# A helical minibinder against a head decoration protein

This site on a head decoration protein from Pseudomonadota offers no obvious large side chains to grip. Much of it is loop, rich in glycine, alanine and serine, with a few aliphatic residues and aspartates among them. A binder has to cover small nonpolar patches while leaving exposed backbone and charged groups with suitable partners.

Target sequence: MYAQIKTEGTYTPDALFAGETDDVVAKKIVVLGGGGVLARGAVLGKITASGKLVLSVSAANDGSEVPYAILADDDVDASGADVEAMAYFNGPFNAAALTFGDGHTAASTFDALRDKGIFLV

Starting binder, 72 residues: SSSERERRIKELEAEIRKIQEQKKGYRKVLEEVLSKPAEDEAKKQELINVYKSRLKGYDALEKKTREELKNV

Co-folded model of the target and the binder:
């Protein structure tokens, strides 16, 4: 495995990032099964009781209503079983490239995401 | 205008269908969890509670969206 390549002051080739990615932390997480297929850039919340992540929906009452991380992998099929995937825990993101769950917008989630070091541009 | 109201109705109906698809997915998994014995009943109950809470959130969202639809 090659050493990680850092790119200063440039955007990545995909549209997801809106700035420098040098300090972006990506970690493995578990997506709770049943919610269907999630795309890269889905805004995830964490279910407090299980630690598993789902698309963040404002009407939830299990902790996942609070935006927590951004899905890094594409075409994550969590329609049945739980699925391991990678998620970003900080960084500068293009708000237009994100997928918000029902009841959430870039504006409504800005402060919660900023508190985690996730900046919407 | 009549065409603006028709557009809004279709948007809300599409939102309701998305919510119903989310509920269908989580309900299917909950039914599978309920139907199978588990070695650790406490962990099974925790999983049941997670799915029930998830479904309750979507029920509330659907109700709110249907109320909005009535007022268009």
């Amino acid at each position: 495995m090659y050493a990680q390549i850092k790119t200063e002051g440039t955007y990545t080739p995909d549209a997801l990032f809106a700035g420098e990615t040098d300090d972006v932390v990506a970690k493995k997480i578990v997506v709770l099964g049943g919610g269907g297929v999630l795309a890269r850039g889905a805004v995830l919340g964490k279910i407090t009781a299980s630690g598993k992540l789902v698309l963040s929906v404002s009407a939830a009452n299990d902790g996942s209503e609070v935006p927590y991380a951004i899905l890094a992998d594409d075409d994550v099929d969590a329609s049945g079983a739980d699925v391991e995937a990678m998620a970003y825990f900080n960084g500068p993101f293009n708000a237009a490239a994100l997928t918000f769950g029902d009841g959430h917008t870039a504006a409504s989630t800005f402060d919660a995401l900023r508190d985690k070091g996730i900046f919407l541009v | 205008s009549s065409s603006e109201r028709e557009r809004r109705i279709k948007e809300l109906e599409a939102e309701i269908r998305k919510i119903q698809e989310q509920k269908k997915g989580y309900r299917k998994v909950l039914e599978e969890v309920l139907s199978k014995p588990a070695e650790d009943e406490a962990k099974k109950q925790e999983l049941i509670n997670v799915y029930k809470s998830r479904l309750k959130g979507y029920d509330a969202l659907e109700k709110k969206t249907r109320e909005e639809l009535k007022n268009v």

No binder here has been made or assayed, and all structures and binding effects are computed predictions. Each design carries script-chosen edits to the reference, the best binder so far, and is compared with it. Edits always refer to the binder, which meets the target through two helices. Because edits come in groups, explanations are inferences.

## The surface around target L32

Design 1 applies S3→Y, V29→N and V50→D to the starting binder. S3 has no steady contact, V29 rests on target G80, and V50 on target L32. Predicted binding is improved, and all three edits carry forward as the reference. N29 hydrogen-bonds to the backbone of target G33 and G80, while D50 lies against target L32 and I47 and hydrogen-bonds to target S50. Y3 stays off the interface, and binder Y51 loses its bond to target G33. The new polar groups probably satisfy partners that valine cannot.

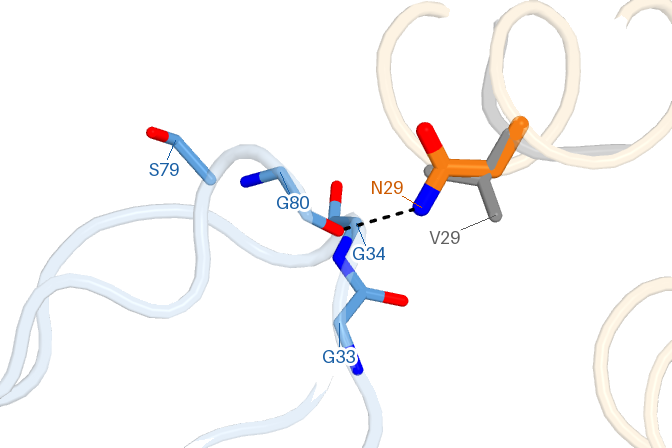
V29→N beside target G33, G34, S79 and G80, with the old side chain gray, the new one orange and target residues blue. Only one of the repeated predictions is pictured each time, with dashes for its possible hydrogen bonds; a bond that most other predictions lack is treated as absent in the text.

Design 2 combines L47→F, D50→N and Y51→R. L47 grazes target L32, K52 and D82, D50 bonds to target S50, and Y51 covers target L32. The edits are predicted to destabilize the complex severely, and no reliable pose emerges. Replacing an aromatic ring with a charged group beside a leucine may be costly.

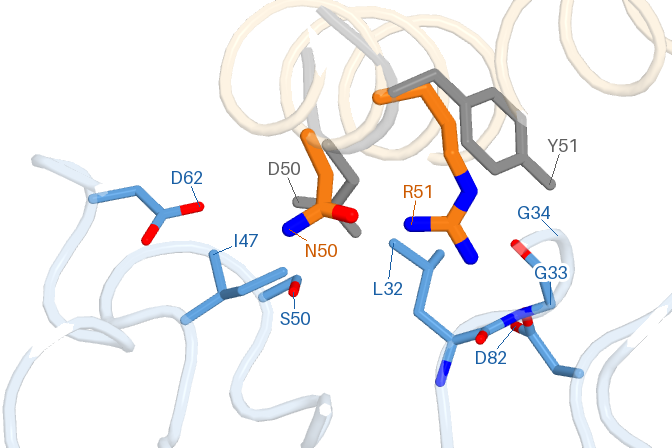
D50→N and Y51→R laid onto the earlier pose, near target L32, I47 and S50.

Design 3 brings K18→Y, L47→M and D50→Y. K18 just reaches target D102, while L47 and D50 flank target L32. Predicted binding is reduced. Y18 hydrogen-bonds to target D102, M47 meets target L32 and G33, and Y50 spreads over target L32, I47 and V54. However, the pose shifts, the bonds to target S50 and G35 disappear, and binder Y26 leaves target L32 and G34. The added bulk seems to come at the expense of existing contacts.

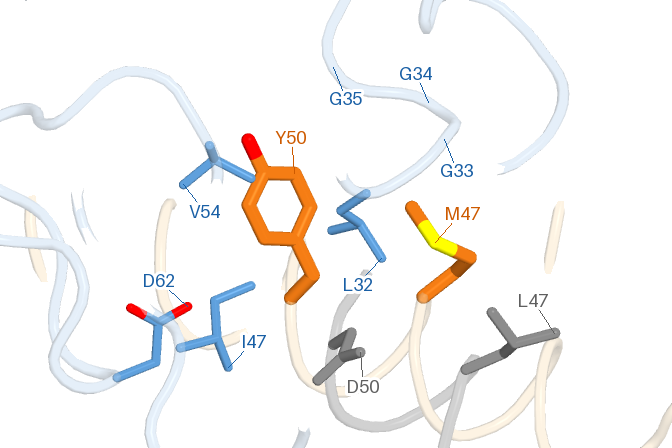
D50→Y and L47→M with target L32, G33, I47 and V54.

Design 4 has D50→Y, R54→T and Y58→V. Besides the D50 bond to target S50, the reference has R54 lying across target L32 and V54 and hydrogen-bonding to target S64 and the L55 backbone. Y58 leans on target V57. This set is predicted to weaken binding. The binder sits differently, with Y50 on target L32, I47 and V54, V58 on target A59, and T54 only skimming target A59 and A60. Threonine is probably too short to take over arginine's polar contacts.

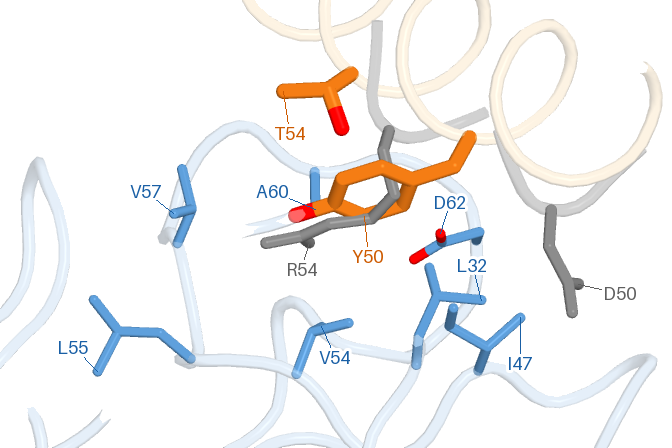
D50→Y and R54→T with target L32, I47, V54 and L55.

## The glycine loop and its neighbors

Design 5 introduces Y26→N, L47→N and D50→N. Y26 covers target L32 and the G33–G35 loop, L47 sits at the edge of target L32, and D50 bonds to target S50. Predicted binding is greatly reduced, with no dependable placement of the binder. Glycines leave their backbone open to a flat ring, and asparagine likely offers too little surface to replace one.

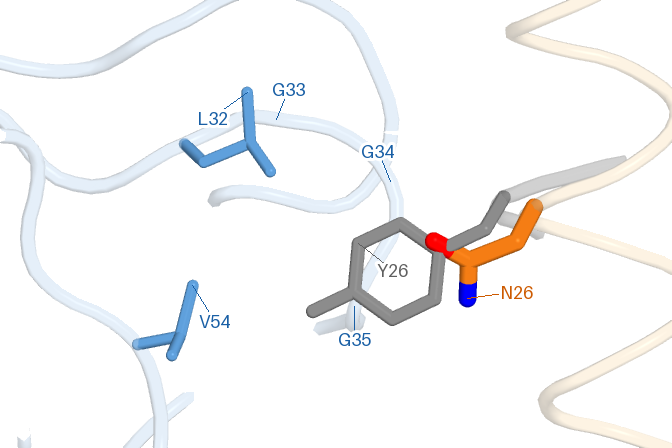
Y26→N laid onto the earlier pose, over target L32 and G33–G35.

In design 6 the edits are K18→A, G25→P and L47→V. The old residues make only glancing contact: K18 with target D102, G25 with target G34, and L47 with target L32, K52 and D82. The model predicts much weaker binding and cannot settle on a pose. Such light contacts explain little, but proline may distort helix 1 just before binder Y26.

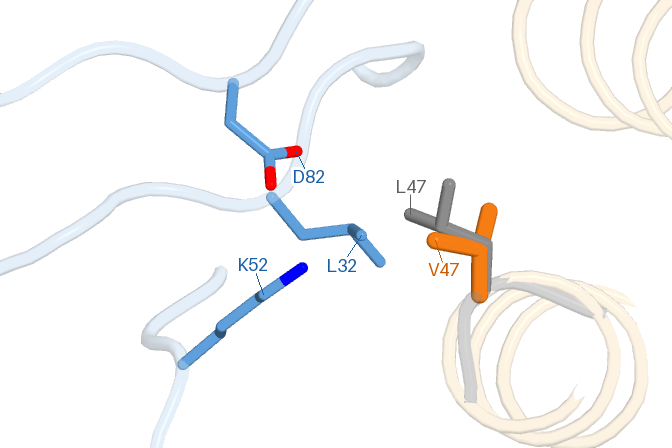
L47→V laid onto the earlier pose, near target L32, K52 and D82.

Design 7 joins Q22→E, Y26→L and L61→M. Q22 hydrogen-bonds to the target G35 backbone, Y26 covers the glycine loop, and L61 meets target A59 and D102. Together the edits are predicted to destabilize the complex strongly, leaving its geometry uncertain. Glutamate lacks glutamine's hydrogen-bond donor and leucine lacks tyrosine's flat face, so either could loosen the hold on the loop.

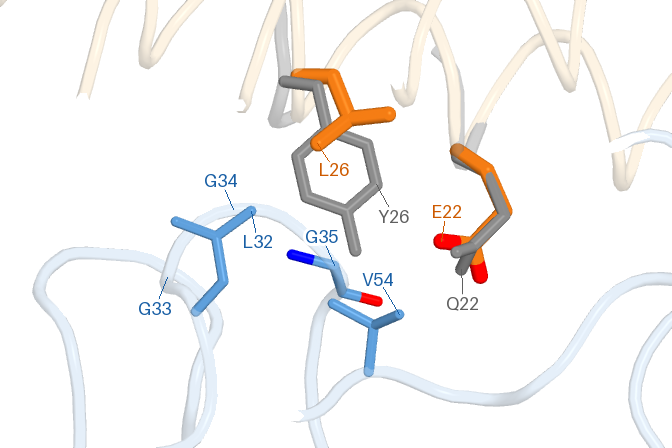
Y26→L and Q22→E laid onto the earlier pose, beside target L32 and G33–G35.

## The edges near target S50 and G35

Design 8 carries Q22→T, E46→H and Y58→V. These positions touch target G35, S50 and V57, respectively. A large loss of binding is predicted, and no trustworthy pose is found. Threonine may fall short of the backbone that glutamine reaches, although contacts on both helices are altered at once.

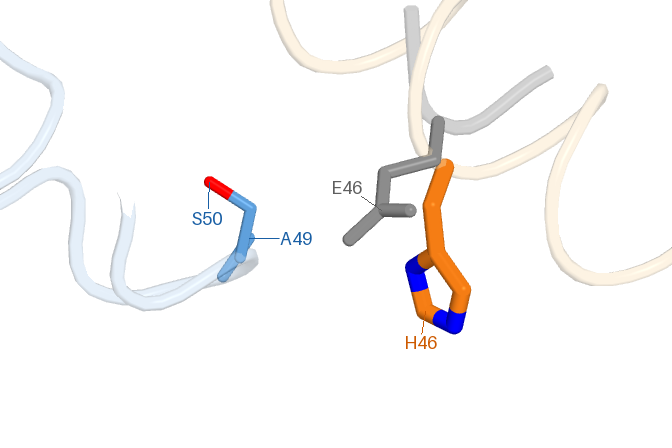
E46→H near target A49 and S50.

Design 9 makes the edits E15→R, I19→T and E46→D. E15 sits near the like-charged target D102, I19 brushes that same residue, and E46 rests against target S50. The combination is predicted to weaken binding. R15 and T19 scarcely reach target D102, and D46 has no steady partner. The shorter acid apparently gives up target S50, while the charge reversal yields no salt bridge in return.

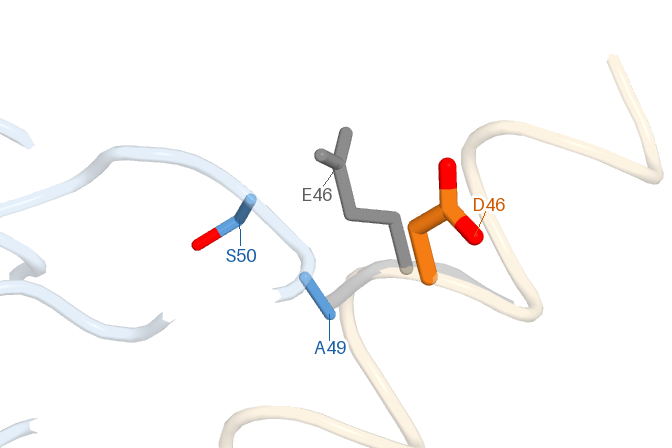
E46→D near target A49 and S50.

Design 10 groups Q22→N, L47→K and Y51→F. Q22 bonds to the target G35 backbone, L47 is peripheral, and Y51 lies on target L32. Predicted binding is sharply reduced. F51 keeps the leucine contact, K47 finds no lasting partner, and N22 merely grazes target G34 and G35. An amide one carbon shorter seems unable to preserve the hydrogen bond, which may be part of the loss.

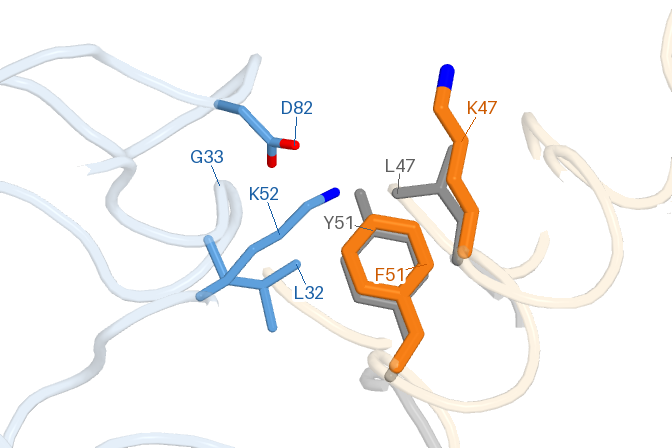
Y51→F and L47→K with target L32, G33, K52 and D82.

## The face spanning target V54 to S64

Design 11 consists of R54→I, K56→H and L61→V. R54 bonds to target L55 and S64, K56 brushes target N61, and L61 contacts target A59 and D102. These edits are predicted to destabilize the complex markedly. I54 retains only target V54, V61 retains only target D102, and H56 remains marginal. Binder Y51 regains its bond to target G33, but this seems not to offset the polar contacts that isoleucine cannot make.

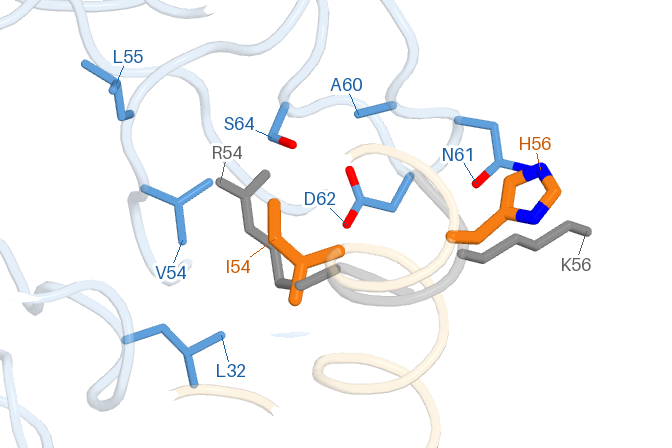
R54→I and K56→H with target V54, L55, N61 and S64.

Design 12 tries Y51→L, R54→M and Y58→F. Y51 and R54 share target L32, R54 also bonds to target L55 and S64, and Y58 meets target V57. Predicted binding falls steeply, and the binder has no well-defined position. Methionine mimics arginine's nonpolar stem but not its charged tip, again suggesting that nonpolar contact alone is insufficient there.

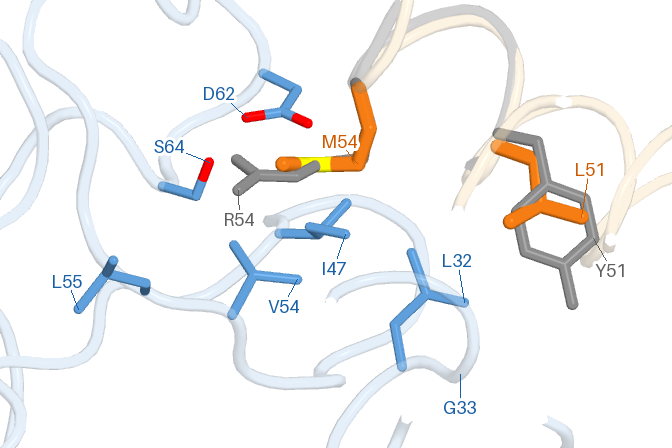
R54→M and Y51→L near target L32, V54, L55 and S64.

Design 13 uses K18→P, D50→E and L61→N. K18 skims target D102, D50 bonds to target S50, and L61 lies against target A59 and D102. The result is a much less stable predicted complex. In a different pose, E50 meets target V57, N61 touches target A81 and hydrogen-bonds to target D82, and P18 has no steady contact. Proline may disturb helix 1, and the new bonds appear to be a poor exchange for the original fit.

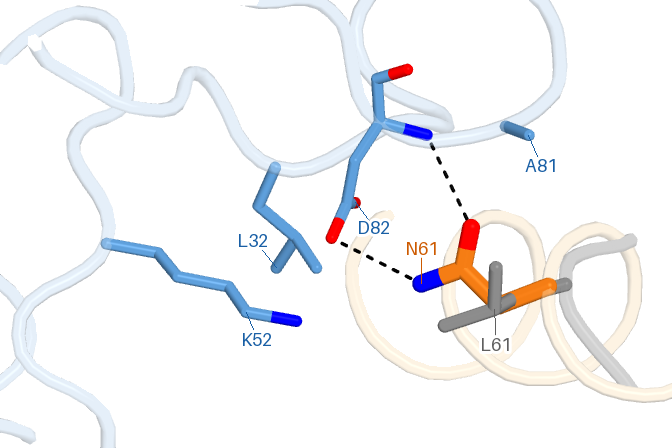
L61→N near target A81 and D82, with the old binder laid onto the new pose.

Design 14 combines Y26→W, Y58→P and A60→L. Y26 covers the glycine loop, Y58 rests on target V57, and binder A60 just meets target A59. Predicted binding is far weaker, without a credible pose. Tryptophan could crowd the loop, but proline may also disrupt helix 2, so this says little about ring size alone.

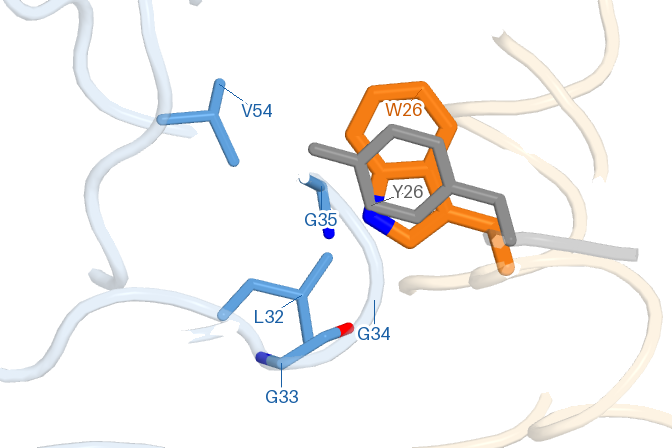
Y26→W beside target L32 and G33–G35.

Design 15 introduces E15→K, E21→L and G57→L. E15 lies near the like charge of target D102, E21 has no steady partner, and G57 hardly reaches target A59 and A60. The edits are predicted to strengthen binding, and all three enter the new reference. K15 forms a salt bridge with target D102, L21 grazes target G34, and L57 nestles against target V57, A59 and A60. Binder R54 gains a salt bridge with target D62 but loses its bond to target L55, and binder Y58 leaves target V57. Pairing the charges and filling the space beside glycine probably outweigh those losses.

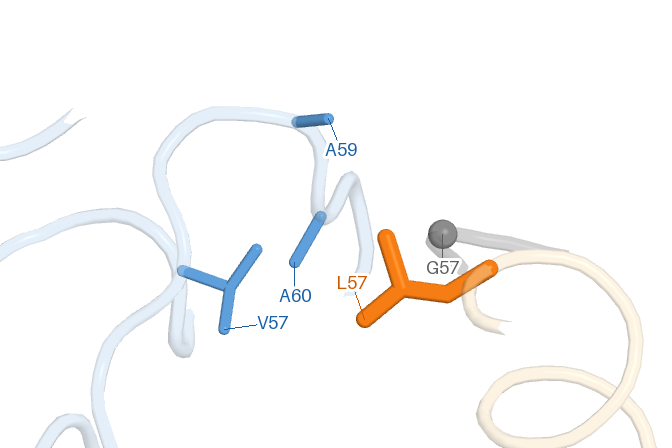
G57→L with target V57, A59 and A60.

Design 16 applies Q22→L, E46→L and L57→Y. In this reference, Q22 and E46 hydrogen-bond to the backbone of target G35 and S50, respectively, and L57 covers target V57, A59 and A60. Predicted binding is greatly reduced, and the pose is unresolved. Leucine side chains cannot make either bond, and tyrosine may be too large for the small nonpolar patch.

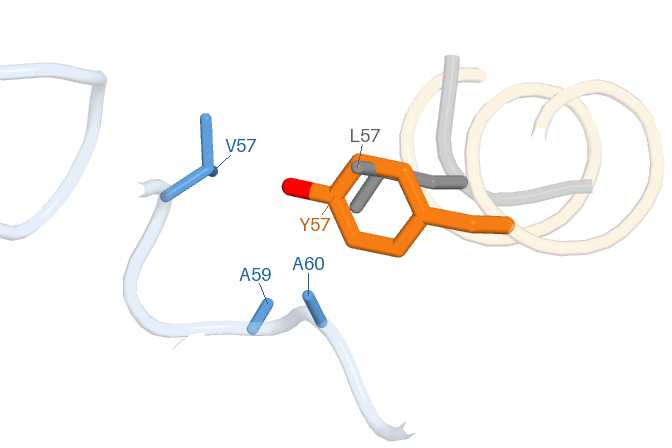
L57→Y near target V57, A59 and A60.

Design 17 makes R8→E, G25→S and L57→G. R8 is off the interface, G25 brushes target G34 and S79, and L57 fills the patch by target V57. The set is predicted to weaken binding substantially. E8 stays uninvolved, S25 bonds to the target G34 backbone, and G57 only skims target A59. Binder Y51 bonds to target G33 and L61 meets target A59, but Y26 loses target L32 and G33, and S53 loses its bond to target D62. Both the emptied patch and serine's intrusion at the loop may contribute.

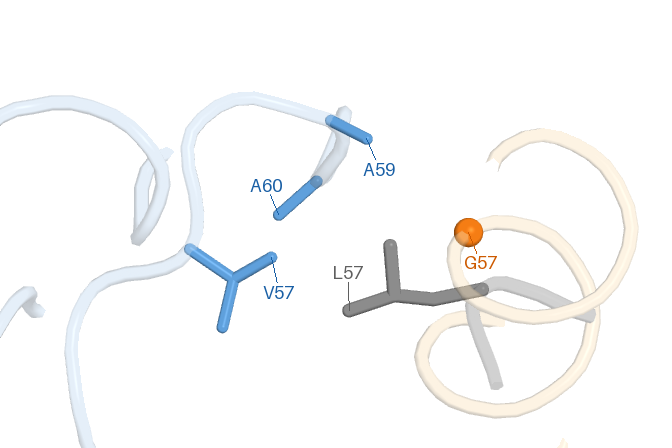
L57→G near target V57, A59 and A60.

## What the site favors

Design 15 is the best overall, with a confidently modelled interface and much better predicted binding than the starting binder. It carries S3→Y, E15→K, E21→L, V29→N, V50→D and G57→L.

Final sequence: SSYERERRIKELEAKIRKIQLQKKGYRKNLEEVLSKPAEDEAKKQELINDYKSRLKLYDALEKKTREELKNV

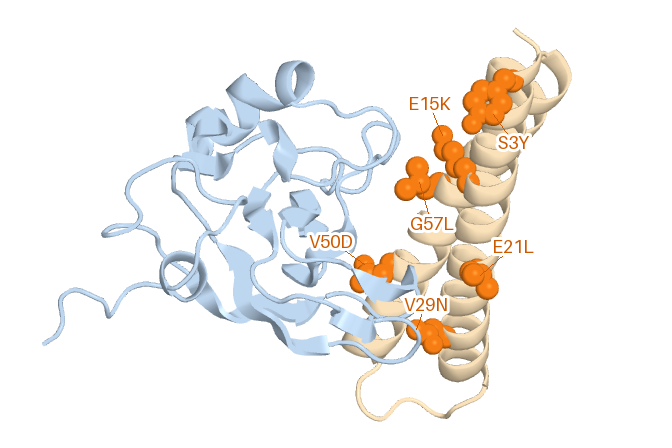
The final complex, with the target pale blue, the binder pale orange and side chains that differ from the start as orange spheres.

Although no edit is isolated, the predictions favor flat rings and well-placed amides at the target's glycine loop. Binder Y26 covers the loop, Y51 rests on target L32, and Q22 and N29 bond to exposed backbone. Around target S50 they favor acids of matching reach, E46 and D50. The target's aspartates suit long basic side chains, with binder K15 at D102 and R54 at D62, where binder S53 adds a hydrogen bond. R54 also supplies nonpolar contact and a bond to target S64. A medium aliphatic side chain, binder L57, suits target V57, A59 and A60.

The same predictions argue against prolines within the helices, shortened or nonpolar replacements at binder positions 22, 46 and 54, tyrosine at 50, and new contacts that displace Y26 from the loop.